The target is a phage tail protein from Enterobacteriaceae, possibly a single domain of it: MSYFYSPSRNAFYNSELKSDYYDALDAWPDDCIEVSDAVYQEFYLGYREGYKMVAGTDNQPSWEERPPLTHEEQVEQAEMMKQMRINEANNLINEKQWPSKLQLGRLNEMETTRFNAMLDYLELLENINVSDAPDIVWPLSPEV

The starting binder is a nanobody: EVQLVESGGGLVQAGGSLRLSCVASGIRQNHNNYAWYRQPPGNERDWVATIEPFGTYYADSVKGRFTVSRDNAKNTLYLQMNSLEPEDTATYYCWDLVALIWGQGTLVTVSS

Computed backbone of the complex, before any changes:
Amino acid sequence: MSYFYSPSRNAFYNSELKSDYYDALDAWPDDCIEVSDAVYQEFYLGYREGYKMVAGTDNQPSWEERPPLTHEEQVEQAEMMKQMRINEANNLINEKQWPSKLQLGRLNEMETTRFNAMLDYLELLENINVSDAPDIVWPLSPEV
Amino acid sequence: EVQLVESGGGLVQAGGSLRLSCVASGIRQNHNNYAWYRQPPGNERDWVATIEPFGTYYADSVKGRFTVSRDNAKNTLYLQMNSLEPEDTATYYCWDLVALIWGQGTLVTVSS
């Protein structure tokens, strides 16, 4: 298994799929070059805050400093952060099984307090106006 | 760590439409290659569609009826399925073509 990078497409490809998938579709870029696992880890799985991945002059992925975000981009990022925080809160509520425990009369006083705090947190998140980015004050989760 | 979660499956009448979603986490870039596959009951997984940064590709059996897209702000891939036929009944999976990671699947049932 080897990872490849196409500079013209600015995209990664996995050689395990070449013969049975990409060649069948005539979709393997002609300029693909093999890259190391370190390149895959840094550029496909990783990121660098304030930078974007581009094709370097050596035809390898490289980091280019991004211009300051526009307001529209800041709003898009804020919306993603809002949804991520909402998802994390709901996942924790379900992991703790608080709704089921409430239904069965098994939710104790401490759990009731924590569940209410998480619901209040979710309400604060839902009321955030992302168009106020970047000047958003994010509520703190009552759970770590 | 990359995780993929599909949703939007359900029961729909023939001729109907359905939109599937695949939420990707652990990746924050717009350069990923993703595919939709489906597994009809008792059969192998079949390729449905692929989205790349500069192109989309479709199996002949779904061409013109299905559309794959992405919403980068929500880190979500979509499969819009129109003019559904009973033969489209399957569990639908999204797949990261670089990391080779599958989602858990969402069941679509098309009744006559």

The site combines target strands bearing Y3 and A11 to N14 with helices bearing L17, Y21, Y22, L25, Y40, Y44 and L45. It is largely aromatic and hydrophobic, with a charged R9 in an adjoining loop. Numbering runs sequentially along each chain, without an antibody scheme.

All structures and binding effects here come from computation and would need testing in the laboratory. Each mutant is made from and compared with the template, the best design so far, initially the starting nanobody.

Binder F54 rests against target R9, and binder Y57 against target L25 and A27. What does F54Y+Y57F do in CDR2? Predicted binding is about the same, and the template stays. Y54 still meets R9, F57 loses steady contact, and binder N33 gains a hydrogen bond to target Y22. These small changes may offset each other.

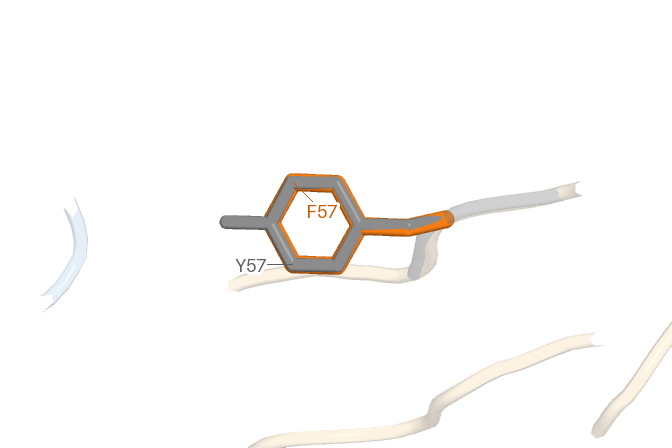
Y57F, with the old side chain gray and the new orange; target residues are blue in close-ups, though none is near enough here. Each close-up shows one of several predicted models, with close polar atoms joined by dashes; the discussion ignores those that don't recur across predictions.

In CDR3, L97 touches target L17 and Y21, while V98 sits among target Y3, F12, Y40 and Y44, its backbone hydrogen-bonded to N14. How does L97I+V98I fare? Predicted binding is far weaker, with no reliable placement of the nanobody. Both side chains remain hydrophobic, so shape is the likely problem, whether the altered branching at 97 or the extra carbon at 98.

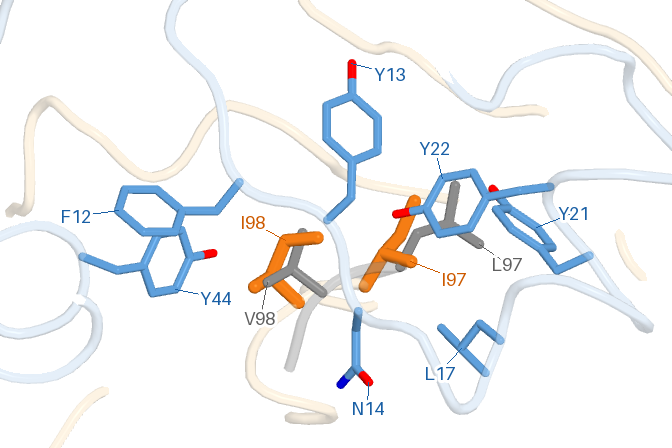
L97I+V98I among target F12, N14, L17, Y21 and Y44.

What if F54D replaces the binder ring lying against target R9? This is predicted to be helpful, and the mutant becomes the template. D54 keeps the contact and adds a salt bridge to R9. A carboxylate probably suits this spot because it complements the arginine's positive charge, which neither phenylalanine nor tyrosine can neutralize.

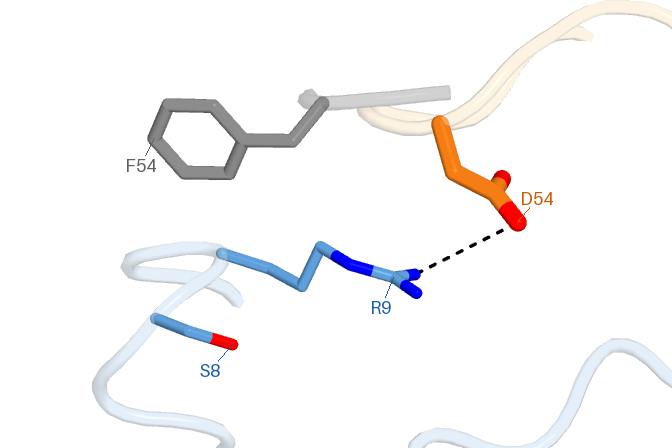
F54D beside target S8 and R9.

L100 in CDR3 lies against target N14, E16 and L17. Does L100I make a difference? Predicted binding is weaker, so leucine stays. I100 touches the same three residues, and the binder even gains contacts elsewhere, including a salt bridge from E52 to target R9. The contacts do not explain the loss.

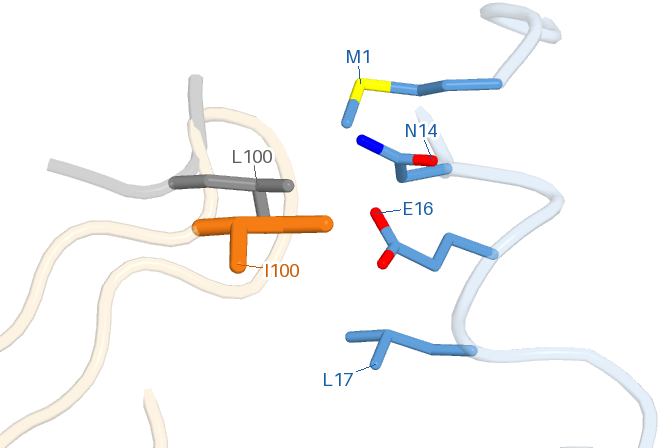
L100I with target M1, N14, E16 and L17.

D96 in CDR3 both presses against target Y44 and hydrogen-bonds to it. What follows from D96A? The substitution is predicted to be very harmful. A96 hardly reaches Y44, and binder H31 also loses its packing and hydrogen bond with that residue. New contacts, including binder N32 against Y44, do not compensate, suggesting that the aspartate helps organize both loops around this tyrosine.

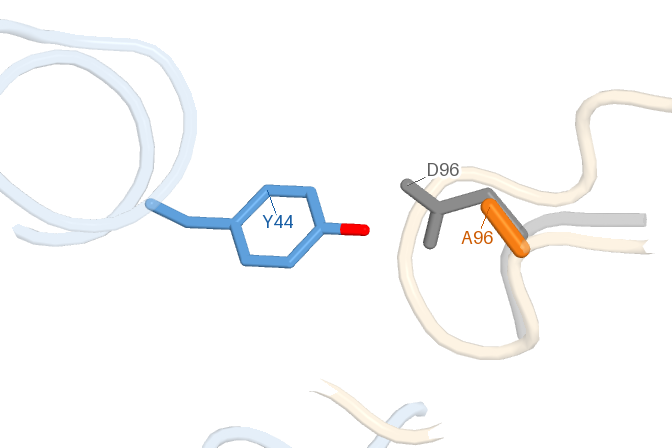
D96A beside target Y44.

N33 in CDR1 hydrogen-bonds to the backbone of target F12, and binder V98 occupies the aromatic cluster that includes F12. What is the effect of N33W+V98H? Predicted binding is much weaker, and no dependable complex emerges. Both replacements are larger, and histidine adds polarity among the rings. Crowding is plausible, but either substitution could be responsible.

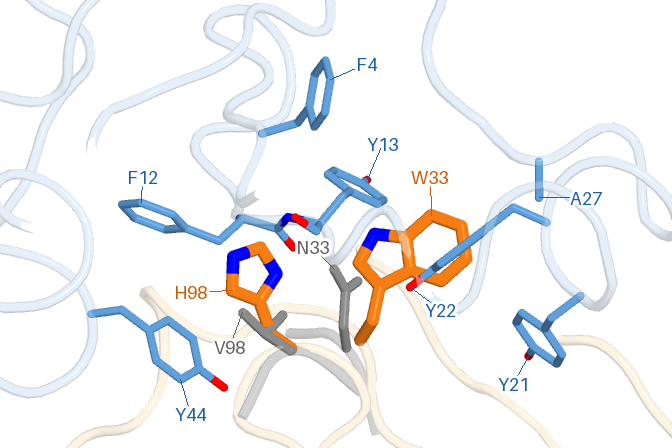
N33W+V98H overlaid on the template's pose, near target F12, Y13, Y22 and Y44.

Binder R28 in CDR1 contacts target Y47, and P53 in CDR2 contacts target A11. How does R28N+P53I compare? The pair is predicted to be harmful. N28 keeps Y47 and adds a hydrogen bond to the backbone of target G46, but I53 only grazes target R9, and binder Q29 loses target W63. Losing proline's fit or rigidity may outweigh the new bond, though the two effects cannot be separated.

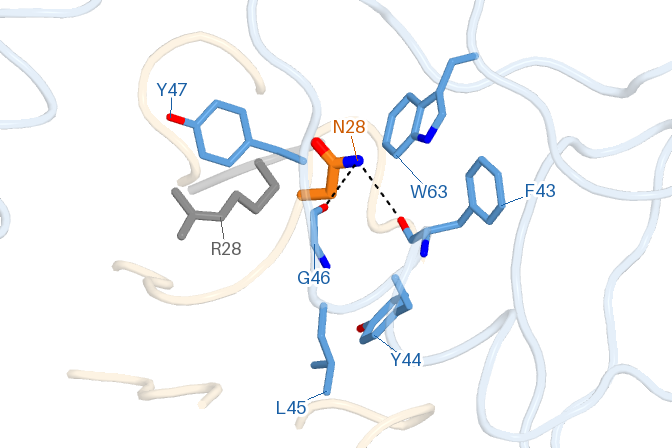
R28N near target G46, Y47 and W63.

What happens when L100P alters the binder's contact with target N14, E16 and L17? Predicted binding falls sharply, leaving no trustworthy bound arrangement. Proline lacks leucine's reach and restricts the backbone, so it may both remove packing and distort CDR3.

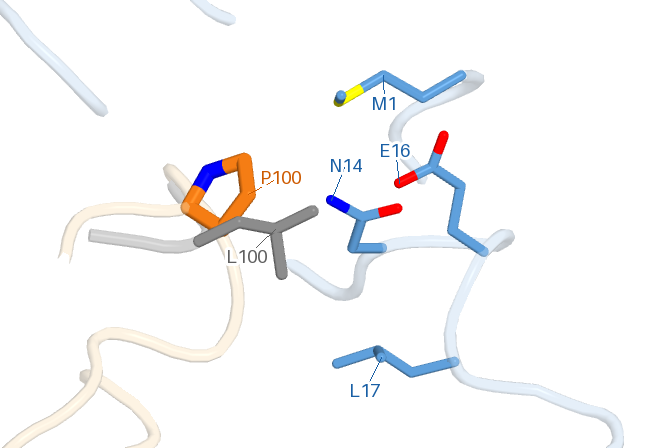
L100P with target M1, N14, E16 and L17.

With binder R28 against target Y47, and binder L100 against target N14, E16 and L17, what does R28S+L100H bring? It makes predicted binding far weaker. S28 retains Y47, while H100 gains a hydrogen bond to N14 but gives up L17. Binder Q29 and H31 also lose interactions. R28S may contribute, but all three replacements at 100 are consistent with a preference for leucine's particular hydrophobic shape.

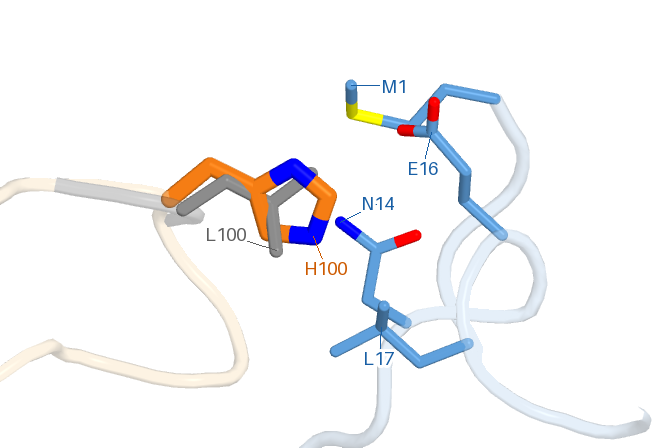
L100H with target M1, N14, E16 and L17.

Binder H31 touches target Y44 and M53 and hydrogen-bonds to the Y44 backbone. In this template, binder E52 only skims target Y13, Y21, Y22 and A27. Where does H31N+E52L lead? Predicted binding is stronger, and both substitutions enter the template. N31 keeps just the packing against Y44, L52 settles against Y22, and binder N33 gains a hydrogen bond to Y22. Leucine plausibly suits this aromatic patch better than a loosely engaged charge, although H31N may share the credit.

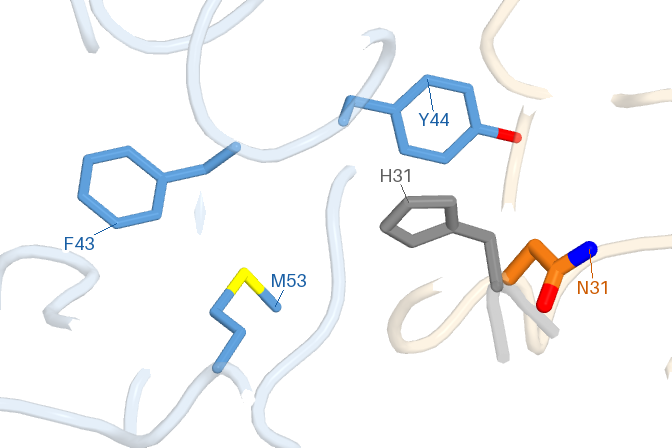
H31N beside target F43, Y44 and M53.

In CDR1, Q29 touches target M53, N33 hydrogen-bonds to target Y22 and the F12 backbone, and Y34 has no steady partner. A99 in CDR3 brushes target Y40 and Y44. What comes of Q29V+N33P+Y34F+A99S? Together they are predicted to be helpful, and all four are carried forward. V29 has no lasting contact, F34 and S99 touch the target only lightly, and P33 lies against Y22. Binder N32 takes over the F12 backbone bond and meets Y44, while binder I27 reaches target L45. CDR1 may be settling into a better shape, but no single substitution can be credited.

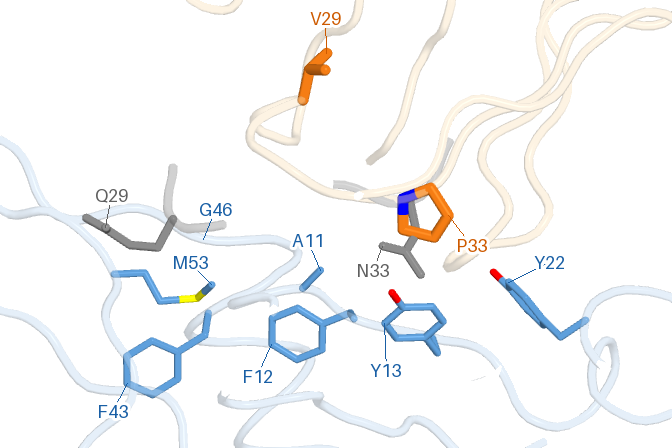
Q29V+N33P with target F12, Y13, Y22 and M53.

Binder L52 now leans on target Y22, and binder S99 grazes target Y40 and Y44. How does L52I+S99Y perform? Weaker binding is predicted. I52 makes only faint contact with Y22 and A27. Y99 reaches target L45, but binder I27 loses that partner, and binder P53 and V98 lose target Y13 and Y40, respectively. The large ring may displace its neighbors, or isoleucine may fit less well.

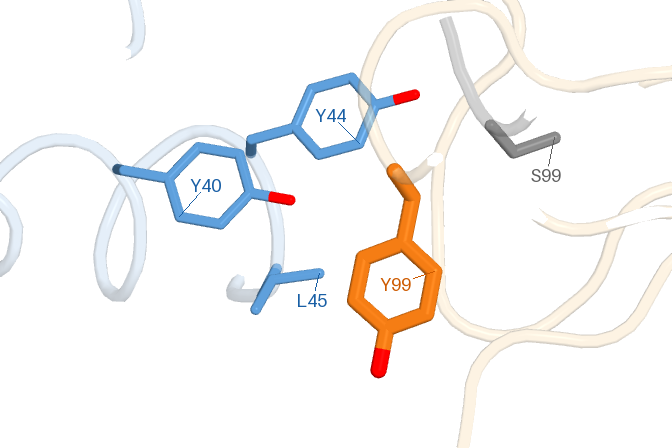
S99Y near target Y40, Y44 and L45.

Binder V29 has no steady target contact, and S99 has only its light touch on target Y40 and Y44. Does V29F+S99A matter? It is predicted to be very harmful. Neither new residue holds a contact, the nanobody shifts on the target, and binder I27 loses target L45. Earlier templates carry A99, which casts some suspicion on F29, but the local contacts do not explain so large a loss.

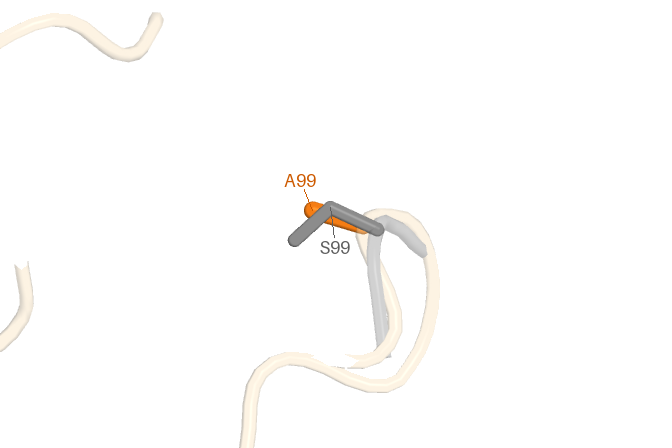
S99A, with the template overlaid on the mutant's pose and no target residue near enough to draw.

Binder D96 hydrogen-bonds to target Y44, while L97 rests on target L17 and Y21. What is the result of D96F+L97I? Predicted binding is much weaker, and the nanobody cannot be placed with confidence. Phenylalanine, like alanine, cannot supply the aspartate's hydrogen bond. However, L97I also appears in an earlier mutant that lacks a reliable pose, so either may be to blame.

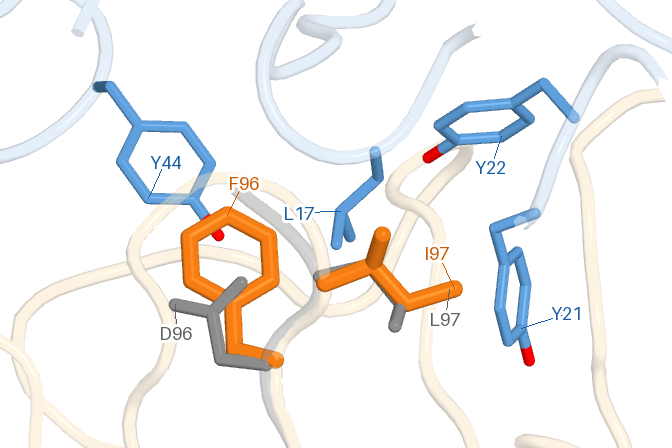
D96F+L97I overlaid on the template's pose, with target L17, Y21, Y22 and Y44.

Binder P33 and L52 both contact target Y22. What if P33N+L52E restores the starting residues? The reversal is predicted to be harmful. N33 reclaims the bond to the target F12 backbone from binder N32 and touches target Y13, while E52 barely engages. Binder W47 loses a hydrogen bond to target Y21, though R28 and N31 gain bonds to the target backbone. Nonpolar packing around Y22 seems more valuable than these extra polar contacts.

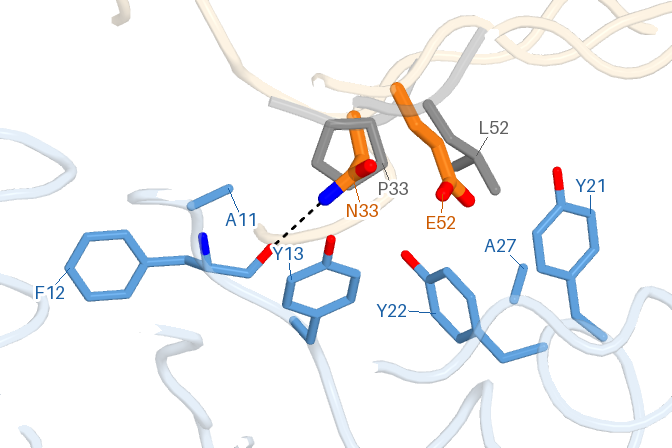
P33N+L52E near target F12, Y13, Y21 and Y22.

How does L97V, shortening the binder side chain against target L17 and Y21, turn out? Predicted binding is weaker. V97 keeps both partners and adds target Y22, but binder W47 loses its bond to Y21 and binder V98 loses target Y40. Branching next to the backbone, shared by valine and isoleucine, may disturb how CDR3 sits.

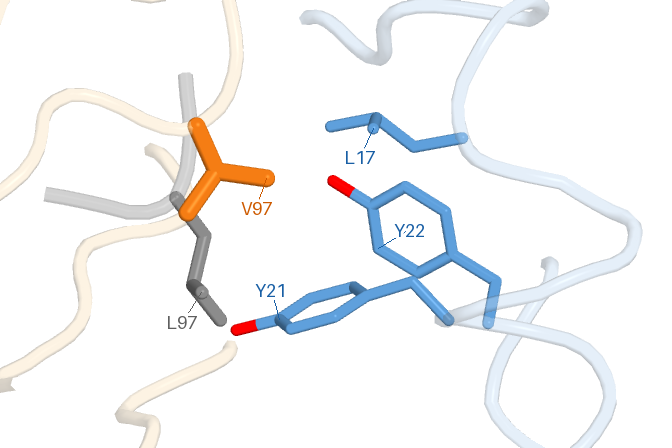
L97V with target L17, Y21 and Y22.

G26 in CDR1 makes only glancing contact with target Y44 and L45. What does G26A change? It is predicted to be harmless but brings no clear gain, so the template keeps glycine. A26 has the same faint contacts, suggesting that the methyl group has room but little to grip.

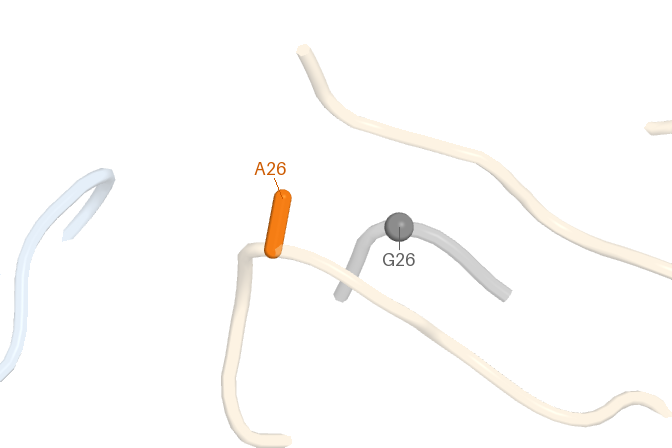
G26A, with no target residue near enough to draw.

And what of L97D, which puts a charge where the binder's leucine meets target L17 and Y21? Predicted binding is essentially unchanged, and leucine is retained. D97 touches both residues and hydrogen-bonds to Y21. Binder W47 loses its own bond to Y21 and W95 loses L17, while binder R28 and P33 gain contacts. These exchanges may balance. Aspartate branches at the same carbon as leucine, so shape may matter more here than hydrophobicity.

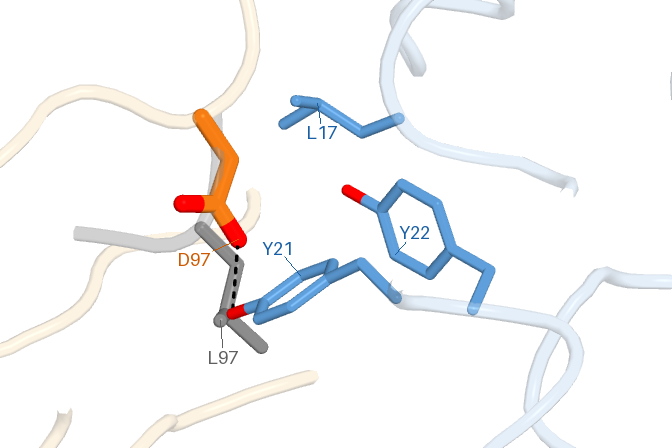
L97D with target L17, Y21 and Y22.

The best design overall carries Q29V+H31N+N33P+Y34F+E52L+F54D+A99S, and its predicted binding is far stronger than that of the starting nanobody: EVQLVESGGGLVQAGGSLRLSCVASGIRVNNNPFAWYRQPPGNERDWVATILPDGTYYADSVKGRFTVSRDNAKNTLYLQMNSLEPEDTATYYCWDLVSLIWGQGTLVTVSS

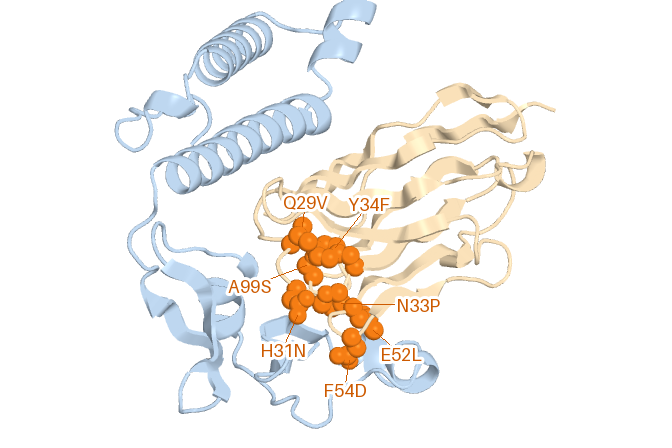
The final complex, with the target pale blue, the binder pale orange and side chains that differ from the start as orange spheres.

For this target, the predictions favor a closely fitted CDR3: aspartate at 96 to hydrogen-bond with target Y44, a compact valine at 98 among target Y3, F12, Y40 and Y44, and leucine at 100 against target N14 and L17. Binder position 97 accepts leucine or aspartate. Around this core, they favor an acidic residue at 54 facing target R9, and nonpolar P33 and L52, supported as a pair, against target Y22. In the final model, binder N32 bonds to the target F12 backbone, binder W47 and T50 bond to target Y21, and binder I27 covers target Y44 and L45.

The predictions argue against branching next to the backbone at 97 or 100, proline at 100 and removal of D96. Larger residues at 29, 33, 98 and 99 also look risky, although that evidence comes only from combined substitutions. Added hydrogen bonds are not expected to be enough when established packing is lost.